# Design review: an antibody Fv against a Telluria group thioredoxin family protein

The target is a thioredoxin family protein from Telluria group; the sequence shown may be a single domain of it. The binder is an antibody Fv, one heavy and one light variable domain. Every structure here is predicted, and the binding outcomes are read from those predicted structures; nothing has been measured at the bench.

Target sequence: MNDTIETGFGPTFYHDGCSTCLQIADIFGRLMPGLAIVDLSKDAARIAEAEMLGVSVLPCLVADGEVLPVSQHSMLSELAEGAH

Starting binder, heavy and light chains: VH: DVQLQESGPSLVKPSQTLSLTCSVTGDSITSSAWSWIRKFPGNRLEYMGYVNSEGGAKYNPSLKSRISITRDTSKNQYYLDLNSVTTEDTATYYCANLLFKYWGQGTLVTVSA VL: DIVLTQSPATLSVTPGNSVSLSCRASQSIDQRLHWYQQKSHESPRLLIKYASTLLSGIPSRFSGSGSGTDFTLSINSVETEDFGMYFCQQRQLGRVTFGGGTKLEIK

The two are predicted to dock like this:
């Protein structure tokens, strides 16, 4: 990314709220001061933003102009679909 | 269904601030994120930025020194302010949801002395 | 920034014939390419997301293909309501760019 996008958009960790993702999120939160942790099962309003940033598999870290899948636990599209 | 409607002046003088409102009906603006896009004469589209469900905004770097996107959740509206306009900012301005499924009808803003 | 180049700029077609519209990215964008239609005096309408996924309510004569840098929108048996502008779009990391458009007009 050529530019720093401003306030409120520091490094962000997206996950689906499952127990595995919560454990991973806890580890990242302790290692990375200032990390925003977003539980997409509780904050559905941010699913579209995760998609706009390029998140496809969860859990996923977005930092320093990169989209970094941490594990391939679930797909963002599964959360966006709602009921099946 | 979600509907979006732009409003604001159709004529702005150079060096002034262009200010537009997008009124959203059919959903709460806190349930998603919302964008501004403009189309220049000659059909070139430019993405301007968005405001997210928590009020944070992200901008096209080419505009970041001049642009502000804000919202008023009590009115279910979000706003575009573009400072220091020139005639090159003449365009049709659209509001849309973040992933571009719902669009307003567009409003032409002319920047002219 | 990723540049999207659409070709041709104008495409003239007789209704009933089929056409293909090209969009080329300056670097690989995987399948993060979306197609919009804009008719005169209307707002853009999303037709296809992620290169090939047709939106609900869009006629099946529209299809999309491609990955990486080369993408195609195909319209089988063009109908009179299909004339207008077509734009490709890419997005990632909050950055969005559009192609310059292809005008589809009656021959």
């Amino acid at each position: 990314m050529n530019d720093t996008i401003e306030t409120g958009f520091g490094p962000t960790f997206y996950h689906d709220g499952c127990s595995t993702c919560l454990q991973i999120a806890d580890i990242f939160g302790r290692l990375m001061p200032g990390l925003a942790i977003v539980d997409l099962s509780k904050d559905a309003a941010r699913i579209a933003e995760a998609e706009m940033l390029g998140v496809s598999v969860l859990p996923c870290l977005v930092a320093d102009g990169e989209v970094l899948p941490v594990s391939q636990h679930s797909m963002l599209s599964e959360l966006a679909e709602g009921a099946h | 269904d979600v509907q979006l409607q732009e409003s604001g002046p159709s004529l702005v003088k150079p060096s002034q601030t262009l200010s537009l409102t997008c009124s959203v009906t059919g959903d709460s603006i806190t349930s998603s994120a919302w964008s501004w896009i403009r189309k220049f004469p000659g059909n070139r589209l430019e993405y301007m930025g968005y405001v997210n469900s928590e009020g944070g905004a992200k901008y096209n770097p080419s505009l970041k020194s001049r642009i502000s996107i804000t919202r008023d959740t009590s009115k279910n509206q979000y706003y575009l302010d573009l400072n220091s306009v020139t005639t090159e900012d003449t365009a049709t301005y659209y509001c849309a949801n973040l992933l571009f499924k719902y669009w307003g009808q567009g409003t032409l803003v002319t920047v002219s002395a | 920034d990723i540049v999207l180049t659409q070709s041709p700029a104008t495409l003239s077609v007789t209704p009933g014939n089929s056409v293909s519209l090209s969009c080329r990215a300056s670097q690989s964008i995987d399948q993060r390419l979306h197609w919009y239609q804009q008719k005169s005096h209307e707002s853009p309408r999303l037709l296809i997301k992620y290169a090939s996924t047709l939106l609900s309510g869009i006629p099946s004569r529209f299809s999309g293909s491609g990955s990486g840098t080369d993408f195609t929108l195909s319209i089988n048996s063009v109908e009179t309501e299909d004339f207008g502008m077509y734009f490709c779009q890419q997005r990632q990391l909050g950055r969005v760019t559009f192609g310059g458009g292809t005008k589809l007009e009656i021959k």

Numbering runs sequentially along each chain. Binder residues always carry the word heavy or light; the others belong to the target.

The site combines a helical face (Ala45, Arg46, Ala48, Glu49, Glu51, Met52, Leu53), strand residues Val62, Glu66 and Val67, and loops that include Thr7, Gly8, Phe9, Asp43 and Gly65. It is greasy around Phe9 and Met52, and acidic at Glu49 and Glu51.

In the starting model, heavy Tyr50 and Asn52 (CDR-H2) both pack against Phe9 and Glu49 and hydrogen-bond to Glu49. Heavy Ser53 sits on Ala45, and heavy Glu54 forms a salt bridge with Arg46 despite having Asp43 close by. Heavy Leu98, Leu99 and Phe100 (CDR-H3) cover Met52, the two leucines also reaching Ala48. On the light chain, Tyr50 hydrogen-bonds to Glu51, Arg91 forms a salt bridge with Glu51, and Leu93 pairs backbone to backbone with Met52 and Leu53 while its side chain lies on Gly65, Glu66 and Val67. This design is the first baseline.

## Step 1: heavy Gly56→Pro + light Arg32→Leu

Heavy Gly56→Pro + light Arg32→Leu is predicted to weaken binding to the target by a large margin, so the baseline stays. Heavy Gly56, in CDR-H2, makes only a glancing contact with Phe9, and light Arg32, in CDR-L1, has no lasting contact at all. The variant's model gives no dependable placement on the target, so its new contacts cannot be read. Proline is much stiffer than glycine, which may disturb the CDR-H2 loop, but the pair is not separated.

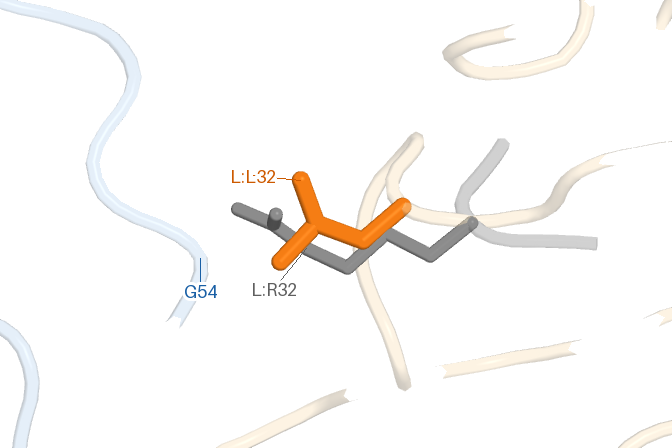
Light Arg32→Leu near the target's Gly54, with the old side chain in gray, the new one in orange and the target in blue. In every panel, a dashed line is a polar contact in that particular model; only those that persist from model to model count as bonds in the text.

## Step 2: heavy Phe100→Leu + light Leu93→Phe

When introduced into this binder, heavy Phe100→Leu + light Leu93→Phe is predicted to impair binding to the target, and the baseline is kept. Heavy Phe100 packs on Met52; leucine there has no steady contact. Light Leu93 loses its backbone pairing with Met52 and Leu53, and the new phenylalanine only brushes Leu53, Gly54 and Gly65. The hydrogen bond from heavy Tyr50 to Glu49 also disappears. Phenylalanine is bulkier than leucine, so a poor fit at light 93 is a reasonable inference, though either mutation could carry the loss.

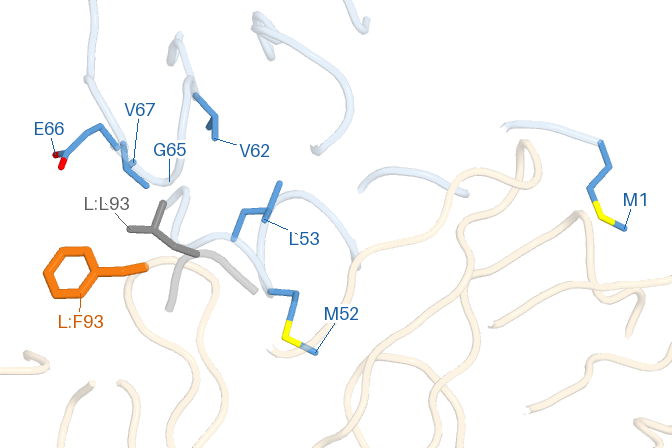
Light Leu93→Phe beside the target's Met52, Leu53, Gly65, Glu66 and Val67.

## Step 3: heavy Tyr50→Trp + heavy Asn52→Lys

Following heavy Tyr50→Trp + heavy Asn52→Lys, the modelled binder–target complex shows impaired binding, and the baseline does not move. Both original residues touch Phe9 and Glu49 and hydrogen-bond to Glu49. Tryptophan keeps only the packing on Phe9. The lysine side chain hydrogen-bonds to the backbone of Gly8 and also packs on Phe9. Nearby, heavy Ser53 loses Ala45, heavy Leu99 loses Met52, and heavy Glu54 now sits close to the like-charged Glu49. The likely cost is the lost polar contact with Glu49, which the new bond to Gly8 does not seem to repay.

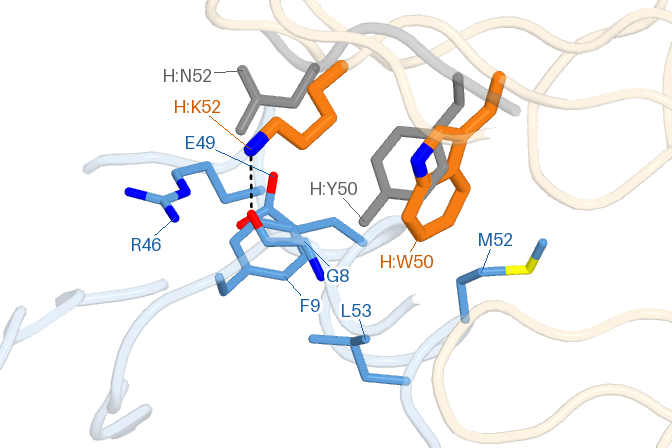
Heavy Tyr50→Trp and heavy Asn52→Lys around the target's Gly8, Phe9 and Glu49.

## Step 4: heavy Tyr50→Ile + heavy Ala57→Gln

Binding-wise, the heavy Tyr50→Ile + heavy Ala57→Gln variant is predicted to be badly impaired, leaving the baseline in place. Heavy Tyr50 offers Phe9 an aromatic ring and Glu49 a hydrogen bond, whereas heavy Ala57 only grazes Thr7 and Phe9. No reliable pose emerges for the variant. Isoleucine has neither a ring nor a polar group, so it cannot replace what tyrosine does; that probably contributes, but the glutamine is not cleared.

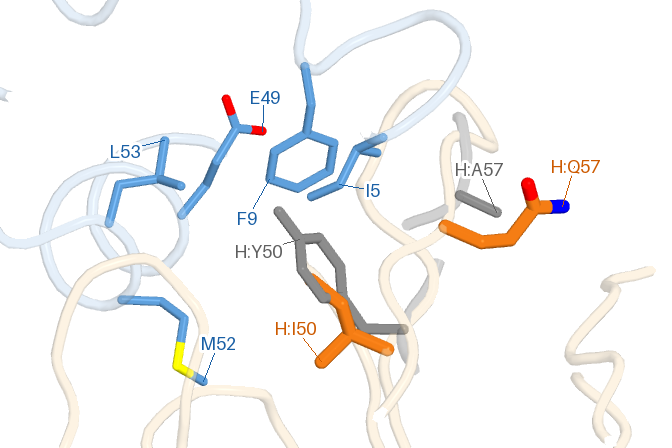
Heavy Tyr50→Ile near the target's Phe9, Glu49 and Met52, shown for the variant that also carries heavy Ala57→Gln.

## Step 5: heavy Ser31→Lys + light Arg91→Leu

Heavy Ser31→Lys + light Arg91→Leu on the binder: predicted binding is far down vs. the baseline, which is retained. Heavy Ser31, in CDR-H1, lightly touches Ala45. Light Arg91, in CDR-L3, does more, pairing its positive charge with Glu51 and packing on Met52. The variant cannot be placed with confidence. Leucine carries no charge, so the salt bridge to Glu51 is impossible, a plausible part of the loss; the share due to heavy Lys31 is unknown.

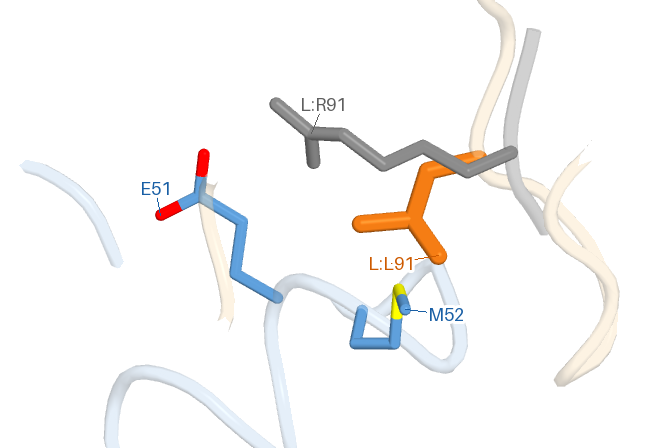
Light Arg91→Leu near the target's Glu51 and Met52, with the variant laid onto the earlier design's pose.

## Step 6: heavy Gly56→Asn + heavy Tyr59→Leu

The heavy Gly56→Asn + heavy Tyr59→Leu variant is built from the baseline. Toward the target, it is predicted to be the stronger binder, and it becomes the new baseline. Heavy Gly56 barely reaches Phe9, while asparagine packs on it. Heavy Tyr59 has slight contact with Ile5 and Glu6; leucine keeps only a light touch on Glu6. The gain may come from asparagine's larger side chain covering Phe9, but the two mutations are not tested apart.

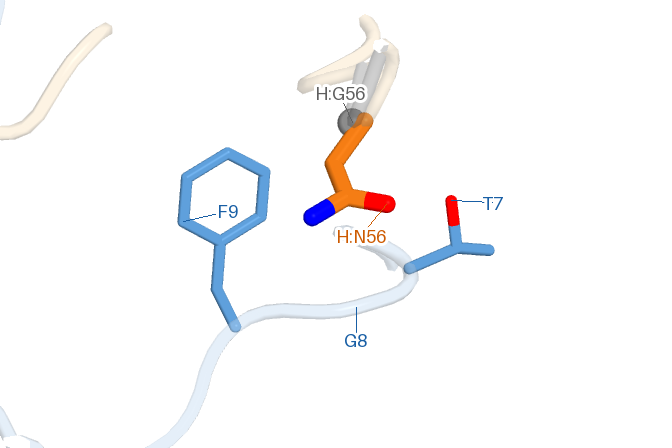
Heavy Gly56→Asn beside the target's Thr7, Gly8 and Phe9.

## Step 7: heavy Tyr50→Ile + light Leu93→Lys

Heavy Tyr50→Ile + light Leu93→Lys is predicted to weaken binding to the target severely, and the baseline from step 6 stands. In that baseline, heavy Tyr50 packs on Phe9, Glu49 and Met52 and hydrogen-bonds to Glu49, while light Leu93 covers Gly65, Glu66 and Val67. The variant yields no trustworthy pose. Isoleucine again lacks the ring and the polar group, a likely handicap, and light Lys93 puts a charge where a greasy side chain was. Their effects cannot be told apart.

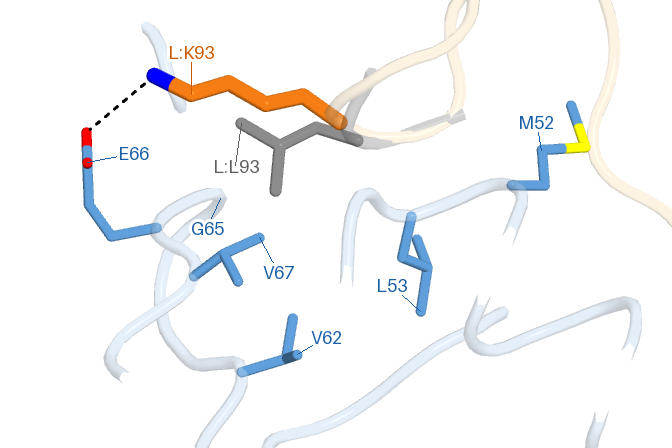
Light Leu93→Lys beside the target's Met52, Leu53, Gly65, Glu66 and Val67.

## Step 8: heavy Asp27→Gln + heavy Asn52→Phe

When introduced into this binder, heavy Asp27→Gln + heavy Asn52→Phe is predicted to impair binding to the target heavily, so the baseline is unchanged. Heavy Asp27, in CDR-H1, has no steady contact to lose. Heavy Asn52 packs on Glu49 and hydrogen-bonds to it. The variant's placement is too uncertain to show what replaces this. Phenylalanine's side chain cannot form that hydrogen bond, which makes heavy 52 the more obvious suspect, not a proven one.

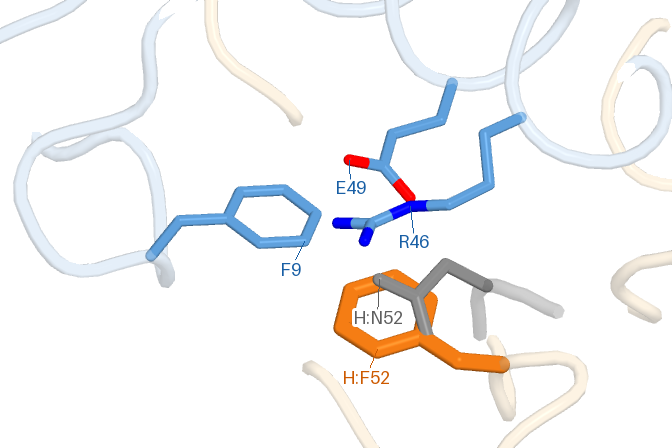
Heavy Asn52→Phe near the target's Phe9, Arg46 and Glu49.

## Step 9: heavy Ser53→Tyr + heavy Leu98→Phe

Following heavy Ser53→Tyr + heavy Leu98→Phe, the modelled binder–target complex shows strongly impaired binding, and the baseline remains. Heavy Ser53 is a small residue resting on Ala45. Heavy Leu98 packs on Ala48, Glu49 and Met52. With no dependable pose, the new contacts are unknown. Both replacements are larger, so crowding against the helix is possible, but the model does not show it.

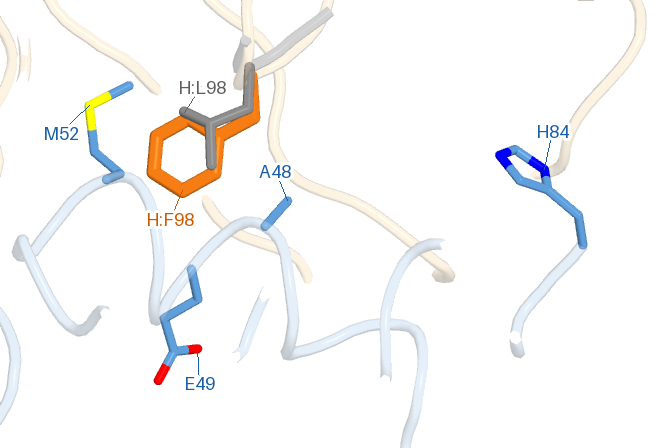
Heavy Leu98→Phe near the target's Ala48, Glu49 and Met52.

## Step 10: heavy Ser53→Leu + heavy Leu99→Val

Binding-wise, the heavy Ser53→Leu + heavy Leu99→Val variant is predicted to be greatly impaired, and the baseline is not replaced. Heavy Ser53 again gives up its place on Ala45, this time to a greasy residue. Heavy Leu99 packs on Ala48, Glu51 and Met52. The model offers no firm pose to compare. Valine is smaller than leucine and may cover less of that surface, although the change at heavy 53 could matter as much.

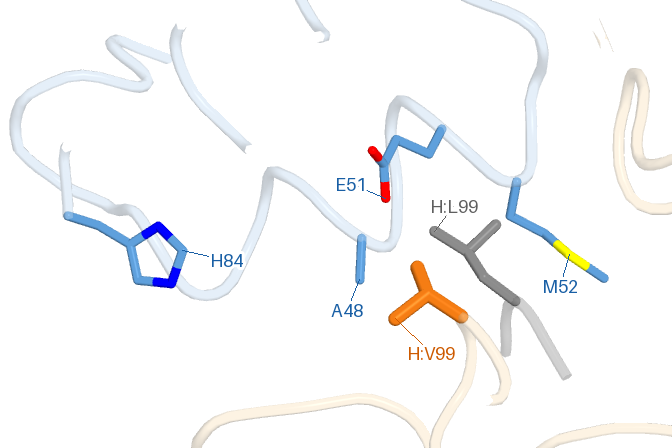
Heavy Leu99→Val near the target's Ala48, Glu51 and Met52.

## Step 11: heavy Ser32→Glu + heavy Leu98→Ile

Heavy Ser32→Glu + heavy Leu98→Ile on the binder: predicted binding is up vs. the baseline, and this variant takes over as the baseline. Heavy Ser32, in CDR-H1, skims Ala45 and Ala48; glutamate packs on Ala48. Heavy Ile98 keeps leucine's contacts with Ala48, Glu49 and Met52, as expected for a greasy residue of similar size. Elsewhere, heavy Lys58 no longer packs on Glu6, and light Gly94 loses a backbone hydrogen bond with Met52. The contacts therefore do not fully explain the gain, especially with a negative charge added near an acidic surface.

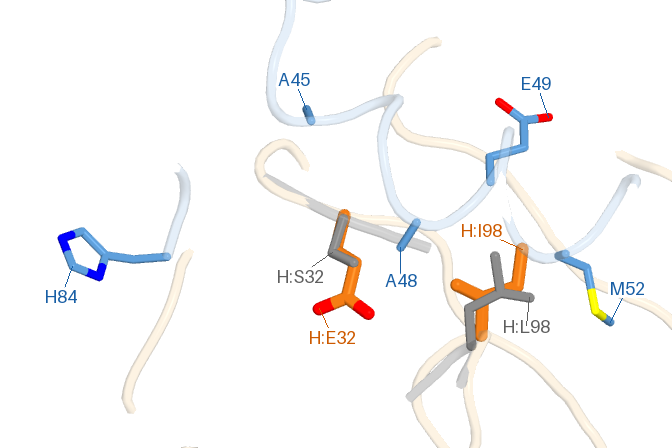
Heavy Ser32→Glu and heavy Leu98→Ile around the target's Ala45, Ala48, Glu49 and Met52.

## Step 12: heavy Tyr50→Leu + heavy Phe100→Tyr

The heavy Tyr50→Leu + heavy Phe100→Tyr variant is built from the baseline. Toward the target, it is predicted to be much the weaker binder, and the step 11 design is kept. Heavy Tyr50 packs on Phe9 and Glu49 with a hydrogen bond to Glu49; heavy Phe100 packs on Met52. The variant has no pose worth interpreting. Leucine, like isoleucine, lacks tyrosine's ring and polar group, the likelier problem, while tyrosine at heavy 100 remains untested by itself.

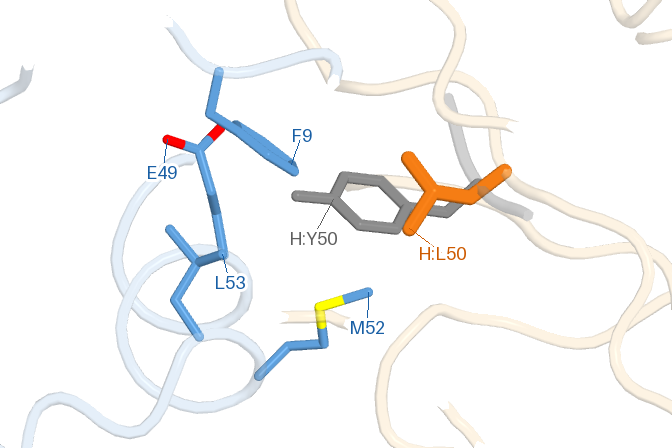
Heavy Tyr50→Leu near the target's Phe9, Glu49, Met52 and Leu53.

## Step 13: heavy Ser53→Ala + heavy Phe100→Arg

Heavy Ser53→Ala + heavy Phe100→Arg is predicted to weaken binding to the target by a wide margin, and the baseline holds. Alanine at heavy 53 is a small change beside Ala45. Arginine at heavy 100 is a drastic one, putting a charged chain where an aromatic ring packs on Met52. That mismatch probably hurts, but the pose is unreliable and the pair is not split.

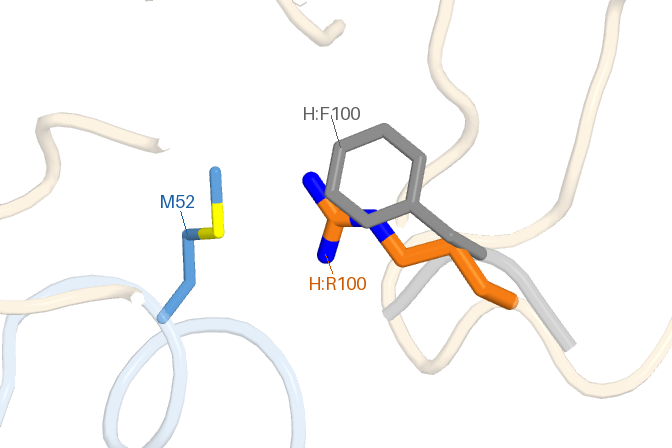
Heavy Phe100→Arg beside the target's Met52.

## Step 14: heavy Asn52→Ser + light Gly94→Leu

When introduced into this binder, heavy Asn52→Ser + light Gly94→Leu is predicted to impair binding to the target profoundly, and the baseline persists. Here the binder settles in a different pose. Heavy Asn52 loses its contact with Glu49, and serine merely grazes Ala48. Light Gly94, which lightly touches Met52 and Leu53, becomes a leucine packed on Ile47, Ala48 and Glu51. The added bulk may help push the binder out of its earlier position; new greasy contact does not rescue the prediction.

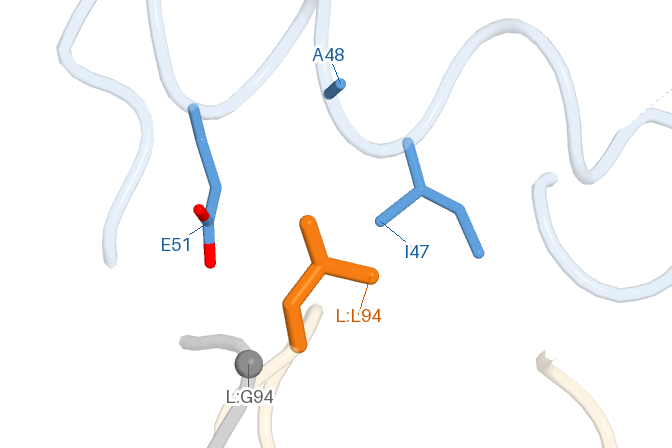
Light Gly94→Leu near the target's Ile47, Ala48 and Glu51, with the old binder laid onto the new pose.

## Step 15: heavy Thr30→Tyr + heavy Tyr50→Lys

Following heavy Thr30→Tyr + heavy Tyr50→Lys, the modelled binder–target complex shows severely impaired binding, so the baseline carries on. Heavy Thr30, in CDR-H1, only skims Ala45. Heavy Tyr50 holds both Phe9 and Glu49. Lysine's positive charge might seem suited to Glu49, yet it brings no aromatic ring for Phe9, a likely weakness. The pose is not dependable, and heavy Tyr30 may also contribute.

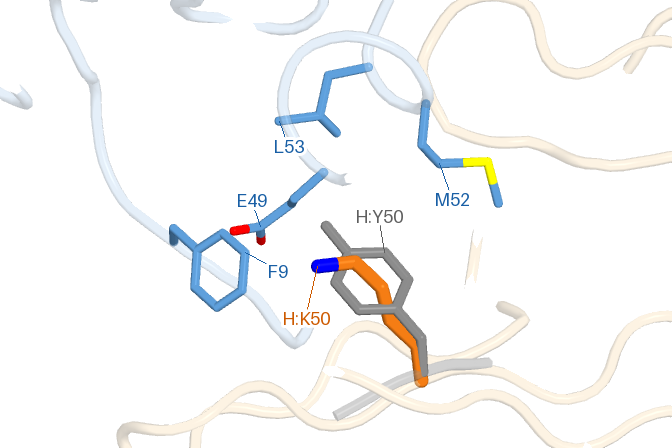
Heavy Tyr50→Lys near the target's Phe9, Glu49 and Met52, with the variant laid onto the earlier design's pose.

## Step 16: heavy Asn52→Val + light Leu93→Asn

Binding-wise, the heavy Asn52→Val + light Leu93→Asn variant is predicted to be markedly impaired, and the baseline survives. Heavy Val52 packs on Phe9 and Glu49, but its side chain cannot hydrogen-bond to Glu49. Light Asn93 keeps the backbone pairing with Met52 and Leu53 and adds a side-chain hydrogen bond to the backbone of Gly65, yet no longer packs on Glu66 or Val67. Light Gly94 regains a backbone bond with Met52. Against this, heavy Tyr47 loses Met52, and heavy Tyr50 loses its contacts with Glu49. Losing polar contact with Glu49 is the likely common thread.

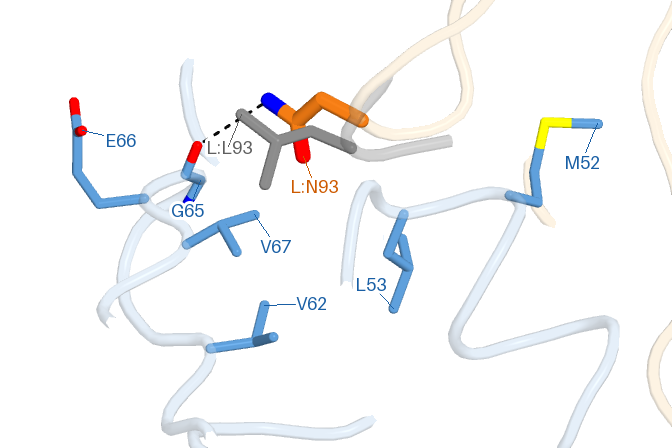
Light Leu93→Asn beside the target's Met52, Leu53, Gly65, Glu66 and Val67.

## Step 17: heavy Tyr50→Arg + heavy Phe100→Tyr

Heavy Tyr50→Arg + heavy Phe100→Tyr on the binder: predicted binding is far down vs. the baseline, which is again retained. Arginine, like lysine, is positively charged but not aromatic, so it probably cannot serve Phe9 as tyrosine does. Heavy Phe100, packed on Met52, changes at the same time, and no clear pose is available to apportion the loss.

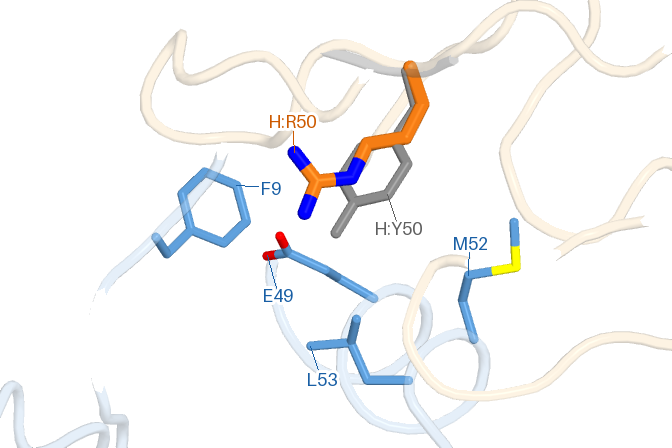
Heavy Tyr50→Arg near the target's Phe9, Glu49 and Met52, with the variant laid onto the earlier design's pose.

## The best design

The overall best is the step 11 design, predicted to bind better than the start. It carries heavy Ser32→Glu, Gly56→Asn, Tyr59→Leu and Leu98→Ile, with an unchanged light chain. Confidence in its modelled interface is moderate.

Final binder, heavy and light chains: VH: DVQLQESGPSLVKPSQTLSLTCSVTGDSITSEAWSWIRKFPGNRLEYMGYVNSEGNAKLNPSLKSRISITRDTSKNQYYLDLNSVTTEDTATYYCANILFKYWGQGTLVTVSA VL: DIVLTQSPATLSVTPGNSVSLSCRASQSIDQRLHWYQQKSHESPRLLIKYASTLLSGIPSRFSGSGSGTDFTLSINSVETEDFGMYFCQQRQLGRVTFGGGTKLEIK

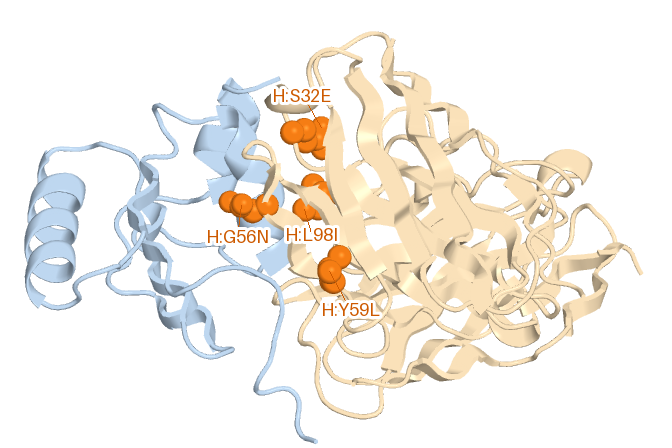
The whole final complex, with the target in pale blue, the binder in pale orange and the side chains that differ from the start as orange spheres.

## What this target wants from a binder

The predictions favor a heavy-chain CDR-H2 that meets Phe9 and Glu49 together. Tyrosine at heavy 50 offers both aromatic packing and a hydrogen bond; tryptophan, isoleucine, leucine, lysine and arginine all accompany losses, though always alongside another mutation. Asparagine at heavy 52 is likewise favored over lysine, phenylalanine, serine and valine. Asparagine at heavy 56 looks useful for covering Phe9, while proline there is best avoided, both with the caveat of a partner mutation.

Around Met52 and Ala48, CDR-H3 needs greasy side chains: isoleucine or leucine at heavy 98, leucine at heavy 99 and phenylalanine at heavy 100. Serine at heavy 53 is the safe choice beside Ala45, since tyrosine, leucine and alanine all appear in weaker variants, but each arrives with a CDR-H3 change. Glutamate at heavy 32 belongs to a favored pair, for reasons the contacts leave open.

On the light chain, leucine at 93 suits the Gly65–Val67 edge better than phenylalanine, lysine or asparagine in the combinations tried. Arginine at light 91 is worth keeping: it packs on Met52, though its salt bridge to Glu51 is seen in the starting model and not in the final one. Glycine at light 94 is safer than leucine. Above all, the predictions caution against trading the polar contacts with Glu49 for grease, or the aromatic packing on Phe9 for charge alone. Testing the paired mutations singly would show which of these preferences stand by themselves.